Fitting a nanobody to L-rhamnose mutarotase

How does a binder grip a surface that is both greasy and charged? The site on this L-rhamnose mutarotase, from an Acidobacteriota bacterium, is largely helical and sets tryptophan, proline, valine and isoleucine beside glutamates and arginines. Covering the nonpolar groups releases water, but any charge covered along with them needs a new partner.

The target sequence is MRQAFILTIRPGMEERYRETHRAVWPELIVEASRAGIRNHSSFVNGRTVFVYVEADNIDEANEKLMQVPIKLRWNKFMEDILEPGSTPLEEVFHMD

The starting nanobody is EVQLVESGGGLVQAGGSLRLSCVASGITLEDNALAWYRQPPGNERDWVATIFDDFTIYADSVKGRFTVSRDNAKNTLYLQMNSLEPEDTATYYCWDHDDRIWGQGTLVTVSS

Computed backbone of the complex, before any changes:
Amino acid sequence: MRQAFILTIRPGMEERYRETHRAVWPELIVEASRAGIRNHSSFVNGRTVFVYVEADNIDEANEKLMQVPIKLRWNKFMEDILEPGSTPLEEVFHMD
Amino acid sequence: EVQLVESGGGLVQAGGSLRLSCVASGITLEDNALAWYRQPPGNERDWVATIFDDFTIYADSVKGRFTVSRDNAKNTLYLQMNSLEPEDTATYYCWDHDDRIWGQGTLVTVSS
Repeated sequence: MRQAFILTIRPGMEERYRETHRAVWPELIVEASRAGIRNHSSFVNGRTVFVYVEADNIDEANEKLMQVPIKLRWNKFMEDILEPGSTPLEEVFHMD
Repeated sequence: EVQLVESGGGLVQAGGSLRLSCVASGITLEDNALAWYRQPPGNERDWVATIFDDFTIYADSVKGRFTVSRDNAKNTLYLQMNSLEPEDTATYYCWDHDDRIWGQGTLVTVSS
């Protein structure tokens, strides 16, 4: 299963977003993988972030990950960088 | 202005123990997410352990053998390494996730 959504970077935080994502916390990567997340990509244009993720069950993976303390700590770390909320995107085409 | 300084590395035989220290200056460690990494000779830097608040997290390769802790009064992060194996030979670094600061490293050599 695939999921995509948009996040918004706070004004003036564009380089900070890039810096923090060049070295994403390894413990978060480990826990995301344990929760079933595969192929996580973040793409940036200006203050707009496009996130793409895959999992066998997206809702189950996201529910598991939001119960992991390091994920909550990462979200707190990102509060000064990202505006709250996300915009879900509809998948309109897929090719293997 | 901000420094992390590791110490406690050295030569130890397989099965032995060492305790590493990381002393911070210019920042307060208590509120931060703190980690140990290691770089084996000729290899990339690998994550080892993390402590934040009352939580600890370990890489699978060290779980059960290593313990991360901190002493907030001394502004110091610790790594207790037990049951050391030759594969644990590396330069060990402390890292502050919040301030994104590396220490300079301390070498641990585990001989068979």

Numbering runs sequentially along each chain, without an antibody scheme. Every structure and binding verdict here comes from computation, not experiment. Each round makes substitutions in the template, the best design so far.

Round 1. The binder's H97, in CDR3, lies against the target's W25 and E27 and hydrogen-bonds to both. How would you rate H97→R? Beneficial, by the prediction, and it becomes the template. Arginine keeps the W25 packing and forms a salt bridge with E27. Elsewhere, the backbone of binder Y58 gains a hydrogen bond to target R34, while binder Y37 leaves target P26. A full positive charge probably suits the glutamate better than a mostly neutral histidine does.

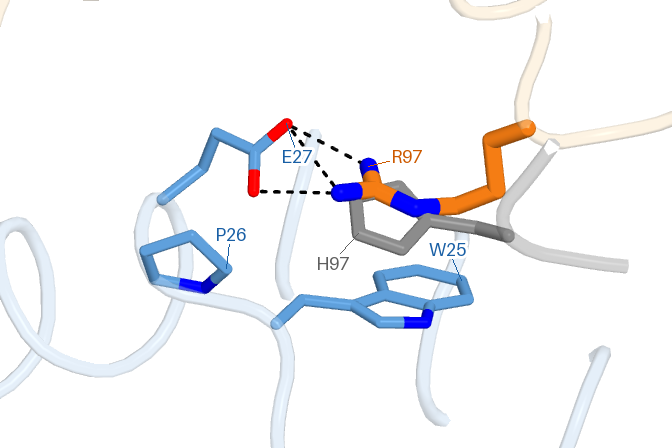
H97→R beside target W25, P26 and E27, with the old side chain gray, the new one orange and target residues blue. Here and below, any dashes link polar atoms that lie close in one sampled model; only those that persist from model to model count as bonds in the text.

Round 2. In CDR2, T50 packs against and hydrogen-bonds to target E27, and Y58 has its backbone bond to target R34. Is the nanobody a worse binder after T50→R + Y58→I? Yes, it is predicted to bind far worse, so the template stays. No reliable binding pose emerges. Arginine may be too long for threonine's space, but either substitution could be responsible.

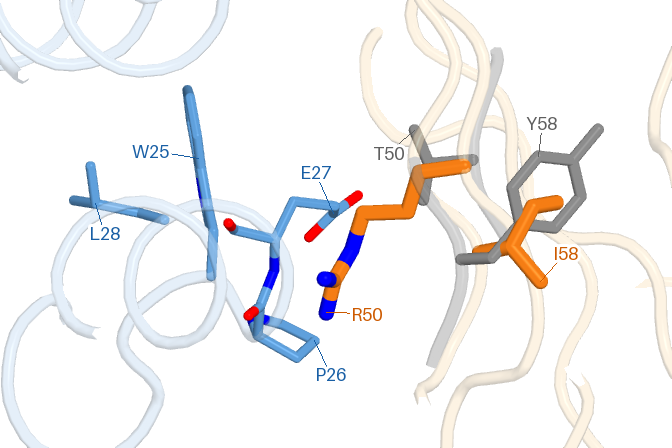
T50→R + Y58→I laid onto the earlier design's pose, with target W25, P26, E27 and L28.

Round 3. Is Y58→V, at the residue whose backbone bonds to target R34, an improvement? No, the model makes it a long step backward. Valine only grazes R34, and binder I57 trades target I70 for V30. Valine has the same backbone groups as tyrosine, so the effect is probably indirect: the ring may support the nanobody's own structure.

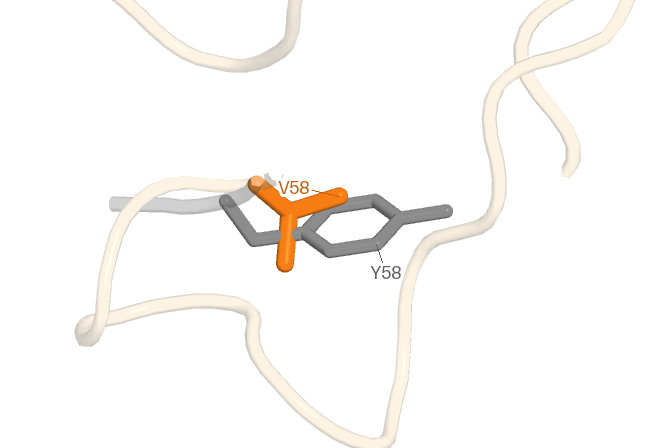
Y58→V, with no target residue close enough to be drawn.

Round 4. Y58 still bonds to target R34, while R97 rests on target W25 and pairs with E27. With Y58→K + R97→V, is binding tightened or loosened? Greatly loosened, the prediction says. The complex has no dependable pose. Valine cannot form a salt bridge, and lysine both removes a ring and brings positive charge near R34, though we cannot divide the blame.

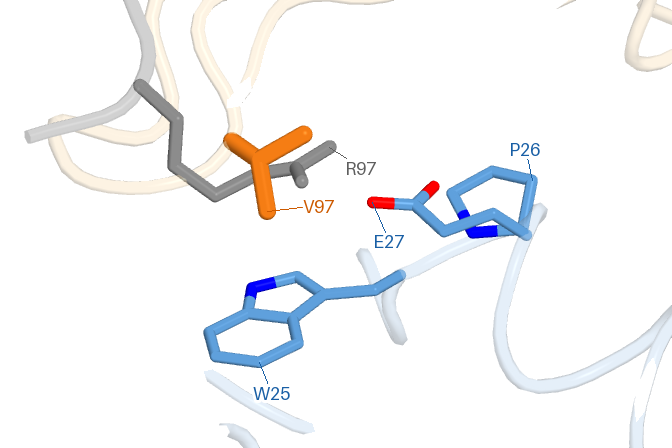
R97→V from this pair, with target W25, P26 and E27.

Round 5. T50 hydrogen-bonds to target E27, and F55, also in CDR2, leans on target P69. What do you make of T50→R + F55→W? Very harmful, most likely: predicted binding falls sharply, and the model cannot place the nanobody with confidence. Both side chains grow, so crowding is plausible. Suspicion falls on R50, shared with round 2, but tryptophan is not cleared.

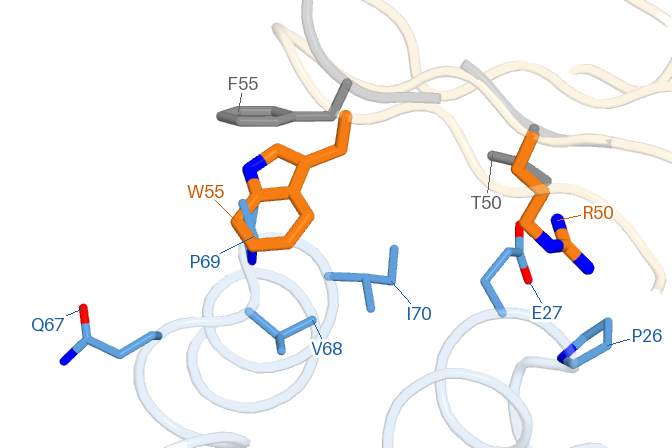
T50→R + F55→W laid onto the earlier design's pose, with target P26, E27, Q67, V68, P69 and I70.

Round 6. F55→Y adds a hydroxyl to the ring that touches target P69. Does that make a worse binder? No, it is predicted to bind better, and we carry it forward. Y55 hydrogen-bonds to target E31 and packs against E31, P69 and I70. Binder I57 shifts from target I70 to V30, and target R34 loses both its bond to Y58 and a salt bridge to binder D60. Tyrosine seems to suit this boundary, offering its ring to nonpolar residues and its hydroxyl to a carboxylate.

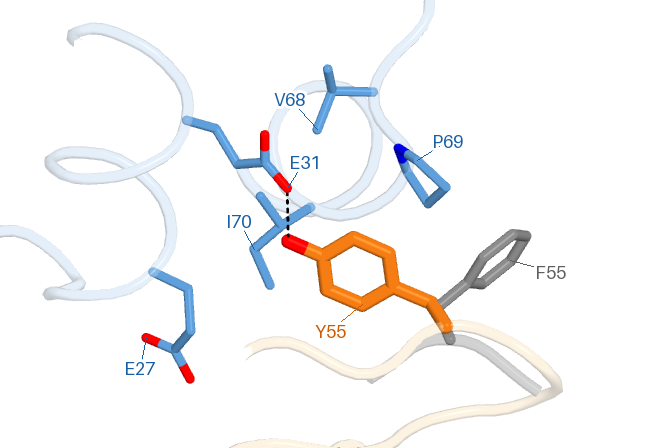
F55→Y with target E27, E31, V68, P69 and I70.

Round 7. F52, in CDR2, covers target P69, I70 and R73, while R97 holds target W25 and E27. Does F52→D + R97→Y improve on the template? No, it is a major computed setback. Aspartate forms a salt bridge with R73 but gives up P69 and I70. Tyrosine stays on W25 and offers E27 a neutral hydrogen bond, and binder R100 picks up target F77. The new contacts apparently cannot repay the lost nonpolar cover and the lost charge pair at E27.

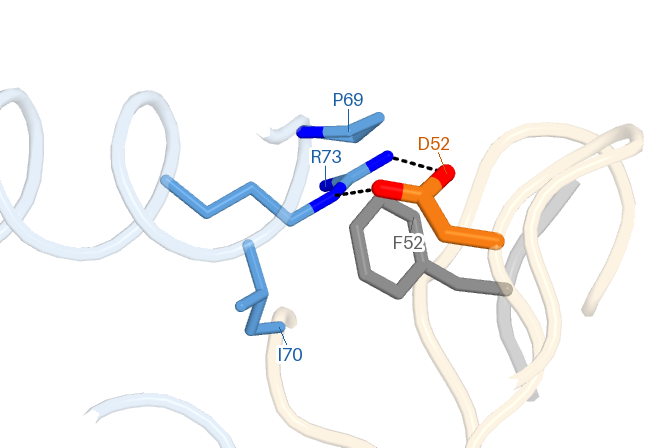
F52→D from this pair, with target P69, I70 and R73.

Round 8. T50 bonds to target E27, and nearby I57 lies across target E27, V30 and E31. Does T50→K + I57→Y tighten or loosen binding? It loosens it severely in the model, leaving no trustworthy pose. Lysine beside a glutamate sounds attractive, but both replacements are larger, and either may overfill the space.

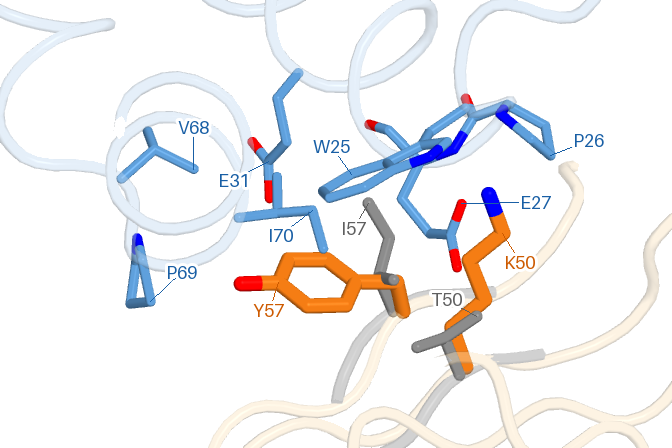
T50→K + I57→Y laid onto the earlier design's pose, with target W25, P26, E27, E31, V68, P69 and I70.

Round 9. R97 packs on target W25 and forms the salt bridge to E27. How should we judge R97→Y alone? Strongly harmful, according to the prediction, and no convincing pose is found. Losing the positive charge is a likely cause. Since this substitution is so costly by itself, round 7 says little about D52.

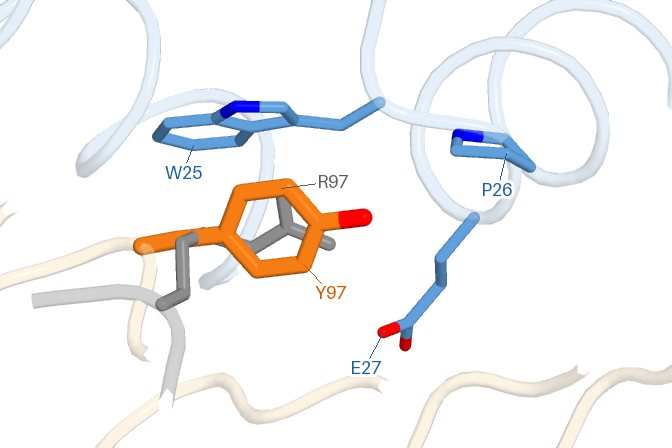
R97→Y with target W25, P26 and E27.

Round 10. R97→H restores the original residue at the contact with target W25 and E27, now with Y55 present. Is this a worse binder than the template? Yes, far worse, as computed. Histidine packs against both residues and hydrogen-bonds to E27, but the salt bridge is gone, and binder F52 slips off target I70. Again, a hydrogen bond seems a poor replacement for a charge pair here.

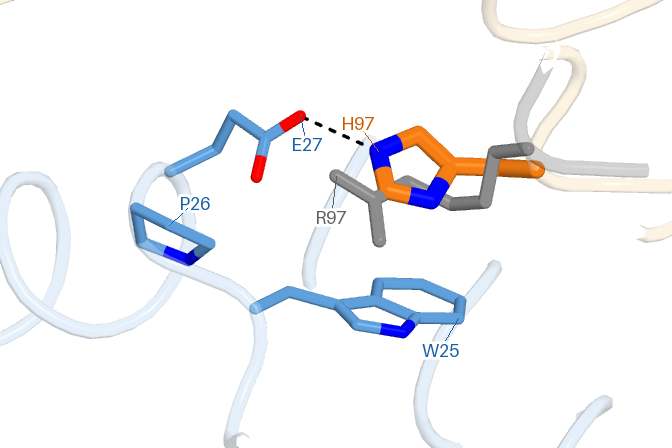
R97→H with target W25, P26 and E27.

Round 11. F52 sits against target P69, I70 and R73. Is F52→Y an improvement? No, it is a predicted step backward. Tyrosine keeps P69 and R73 but loses I70, and its hydroxyl finds no hydrogen bond on the target. Compare position 55: the same added group seems to pay only where a partner awaits it.

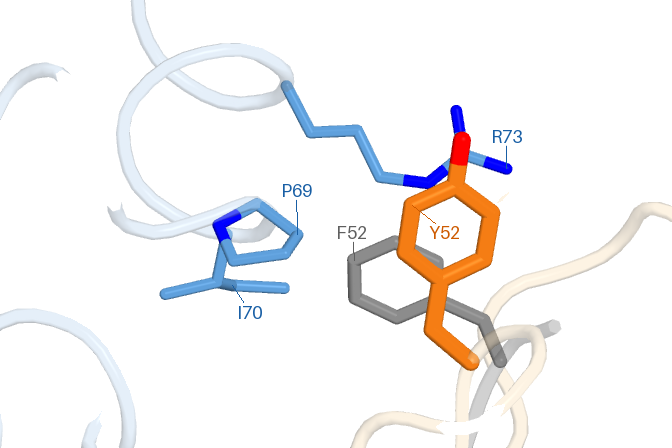
F52→Y with target P69, I70 and R73.

Round 12. A33, in CDR1, touches target R73, and F52 covers target P69, I70 and R73. With A33→I + F52→I, is binding tighter or looser? Tighter, by the look of the model, and this is the new template. I33 reaches target W25 and I70 as well as R73, I52 keeps P69 and I70, and binder Y55 extends to target V68. Enlarging one side chain while trimming the other may fill the nonpolar patch more evenly, though neither is tested alone.

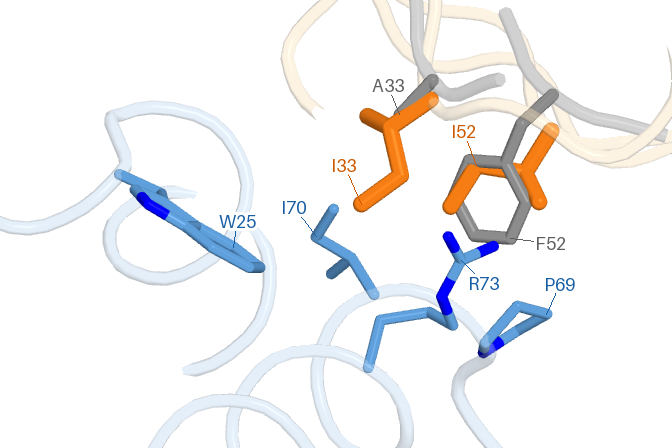
A33→I + F52→I with target W25, P69, I70 and R73.

Round 13. Y55 bonds to target E31 and packs against it and V68, P69 and I70, while R97 engages target W25 and E27. How would you rate Y55→H + R97→H? Very harmful to predicted binding. H55 retains only P69, and H97 packs on and hydrogen-bonds to W25 alone. Binder D31 loses a backbone bond to target R73, and I33 leaves W25, among other shifts. Both target glutamates lose a polar partner, which probably explains much of the drop.

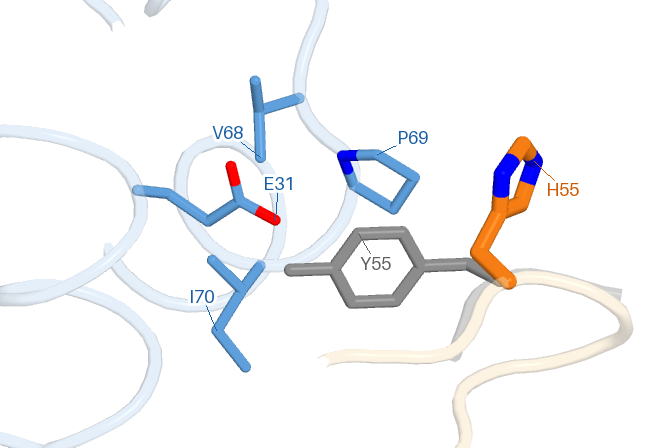
Y55→H from this pair, with target E31, V68, P69 and I70.

Round 14. Y55→A removes the ring and hydroxyl that meet target E31, V68, P69 and I70. Is the result a worse binder? Yes, it is expected to bind worse. Alanine hardly reaches P69. Binder I52 gains target R73 and I57 gains target I70, but these contacts apparently cannot replace tyrosine's packing and hydrogen bond.

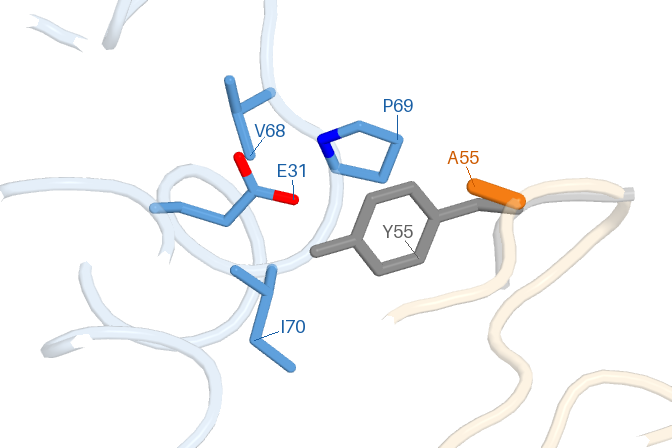
Y55→A with target E31, V68, P69 and I70.

Round 15. In this template, Y58 only brushes target R34. Is Y58→F an improvement? No, it is predicted to be on par, so tyrosine stays. Phenylalanine's contact is just as faint. Together with round 3, this suggests that the ring matters and the hydroxyl does not, although target contacts do not explain why.

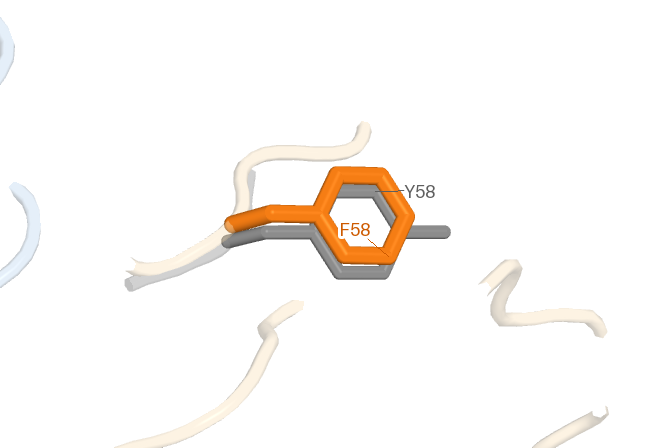
Y58→F, with no target residue close enough to be drawn.

Round 16. T50 still packs against and hydrogen-bonds to target E27. Would T50→Y tighten or loosen binding? Loosen it greatly, the model suggests, with no credible pose. Tyrosine also has a hydroxyl, but carries it much farther out on a bulky ring. With no second substitution to blame, limited room is the likely explanation, and it fits the arginine and lysine variants too.

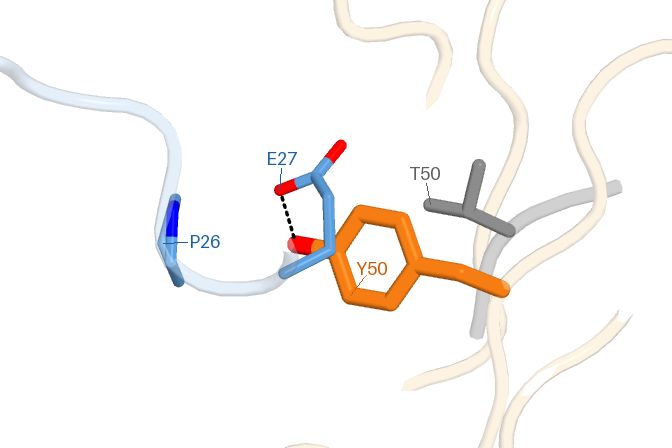
T50→Y with target P26 and E27.

The best design is the template from round 12, carrying A33→I + F52→I + F55→Y + H97→R. It is predicted to bind far better than the start, with a confidently modelled interface.

Its sequence is EVQLVESGGGLVQAGGSLRLSCVASGITLEDNILAWYRQPPGNERDWVATIIDDYTIYADSVKGRFTVSRDNAKNTLYLQMNSLEPEDTATYYCWDRDDRIWGQGTLVTVSS

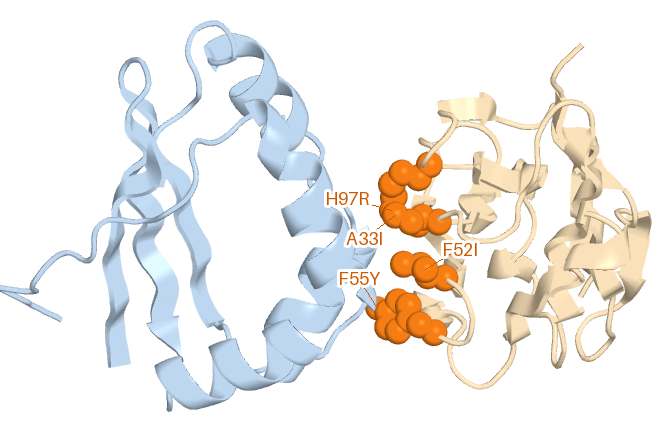
The whole final complex, with the target pale blue, the binder pale orange and the side chains that differ from the start as orange spheres.

So what does this target want? The predictions favor giving its glutamates well-placed partners. Target E27 takes a salt bridge from binder R97, which also lies on target W25, and a hydrogen bond from the small T50. Target E31 takes a hydrogen bond from Y55, whose ring covers target V68, P69 and I70.

They also favor close nonpolar packing, with isoleucines at binder positions 33 and 52 together covering target W25, P69, I70 and R73. Binder W47 and I57 pack along the helix bearing E27, while D98 and the D31 backbone hold target R73, though none of these is varied alone.

The predictions argue against bulk at binder position 50, a neutral residue at 97, tyrosine at 52, and losing the aromatic ring at 55 or 58.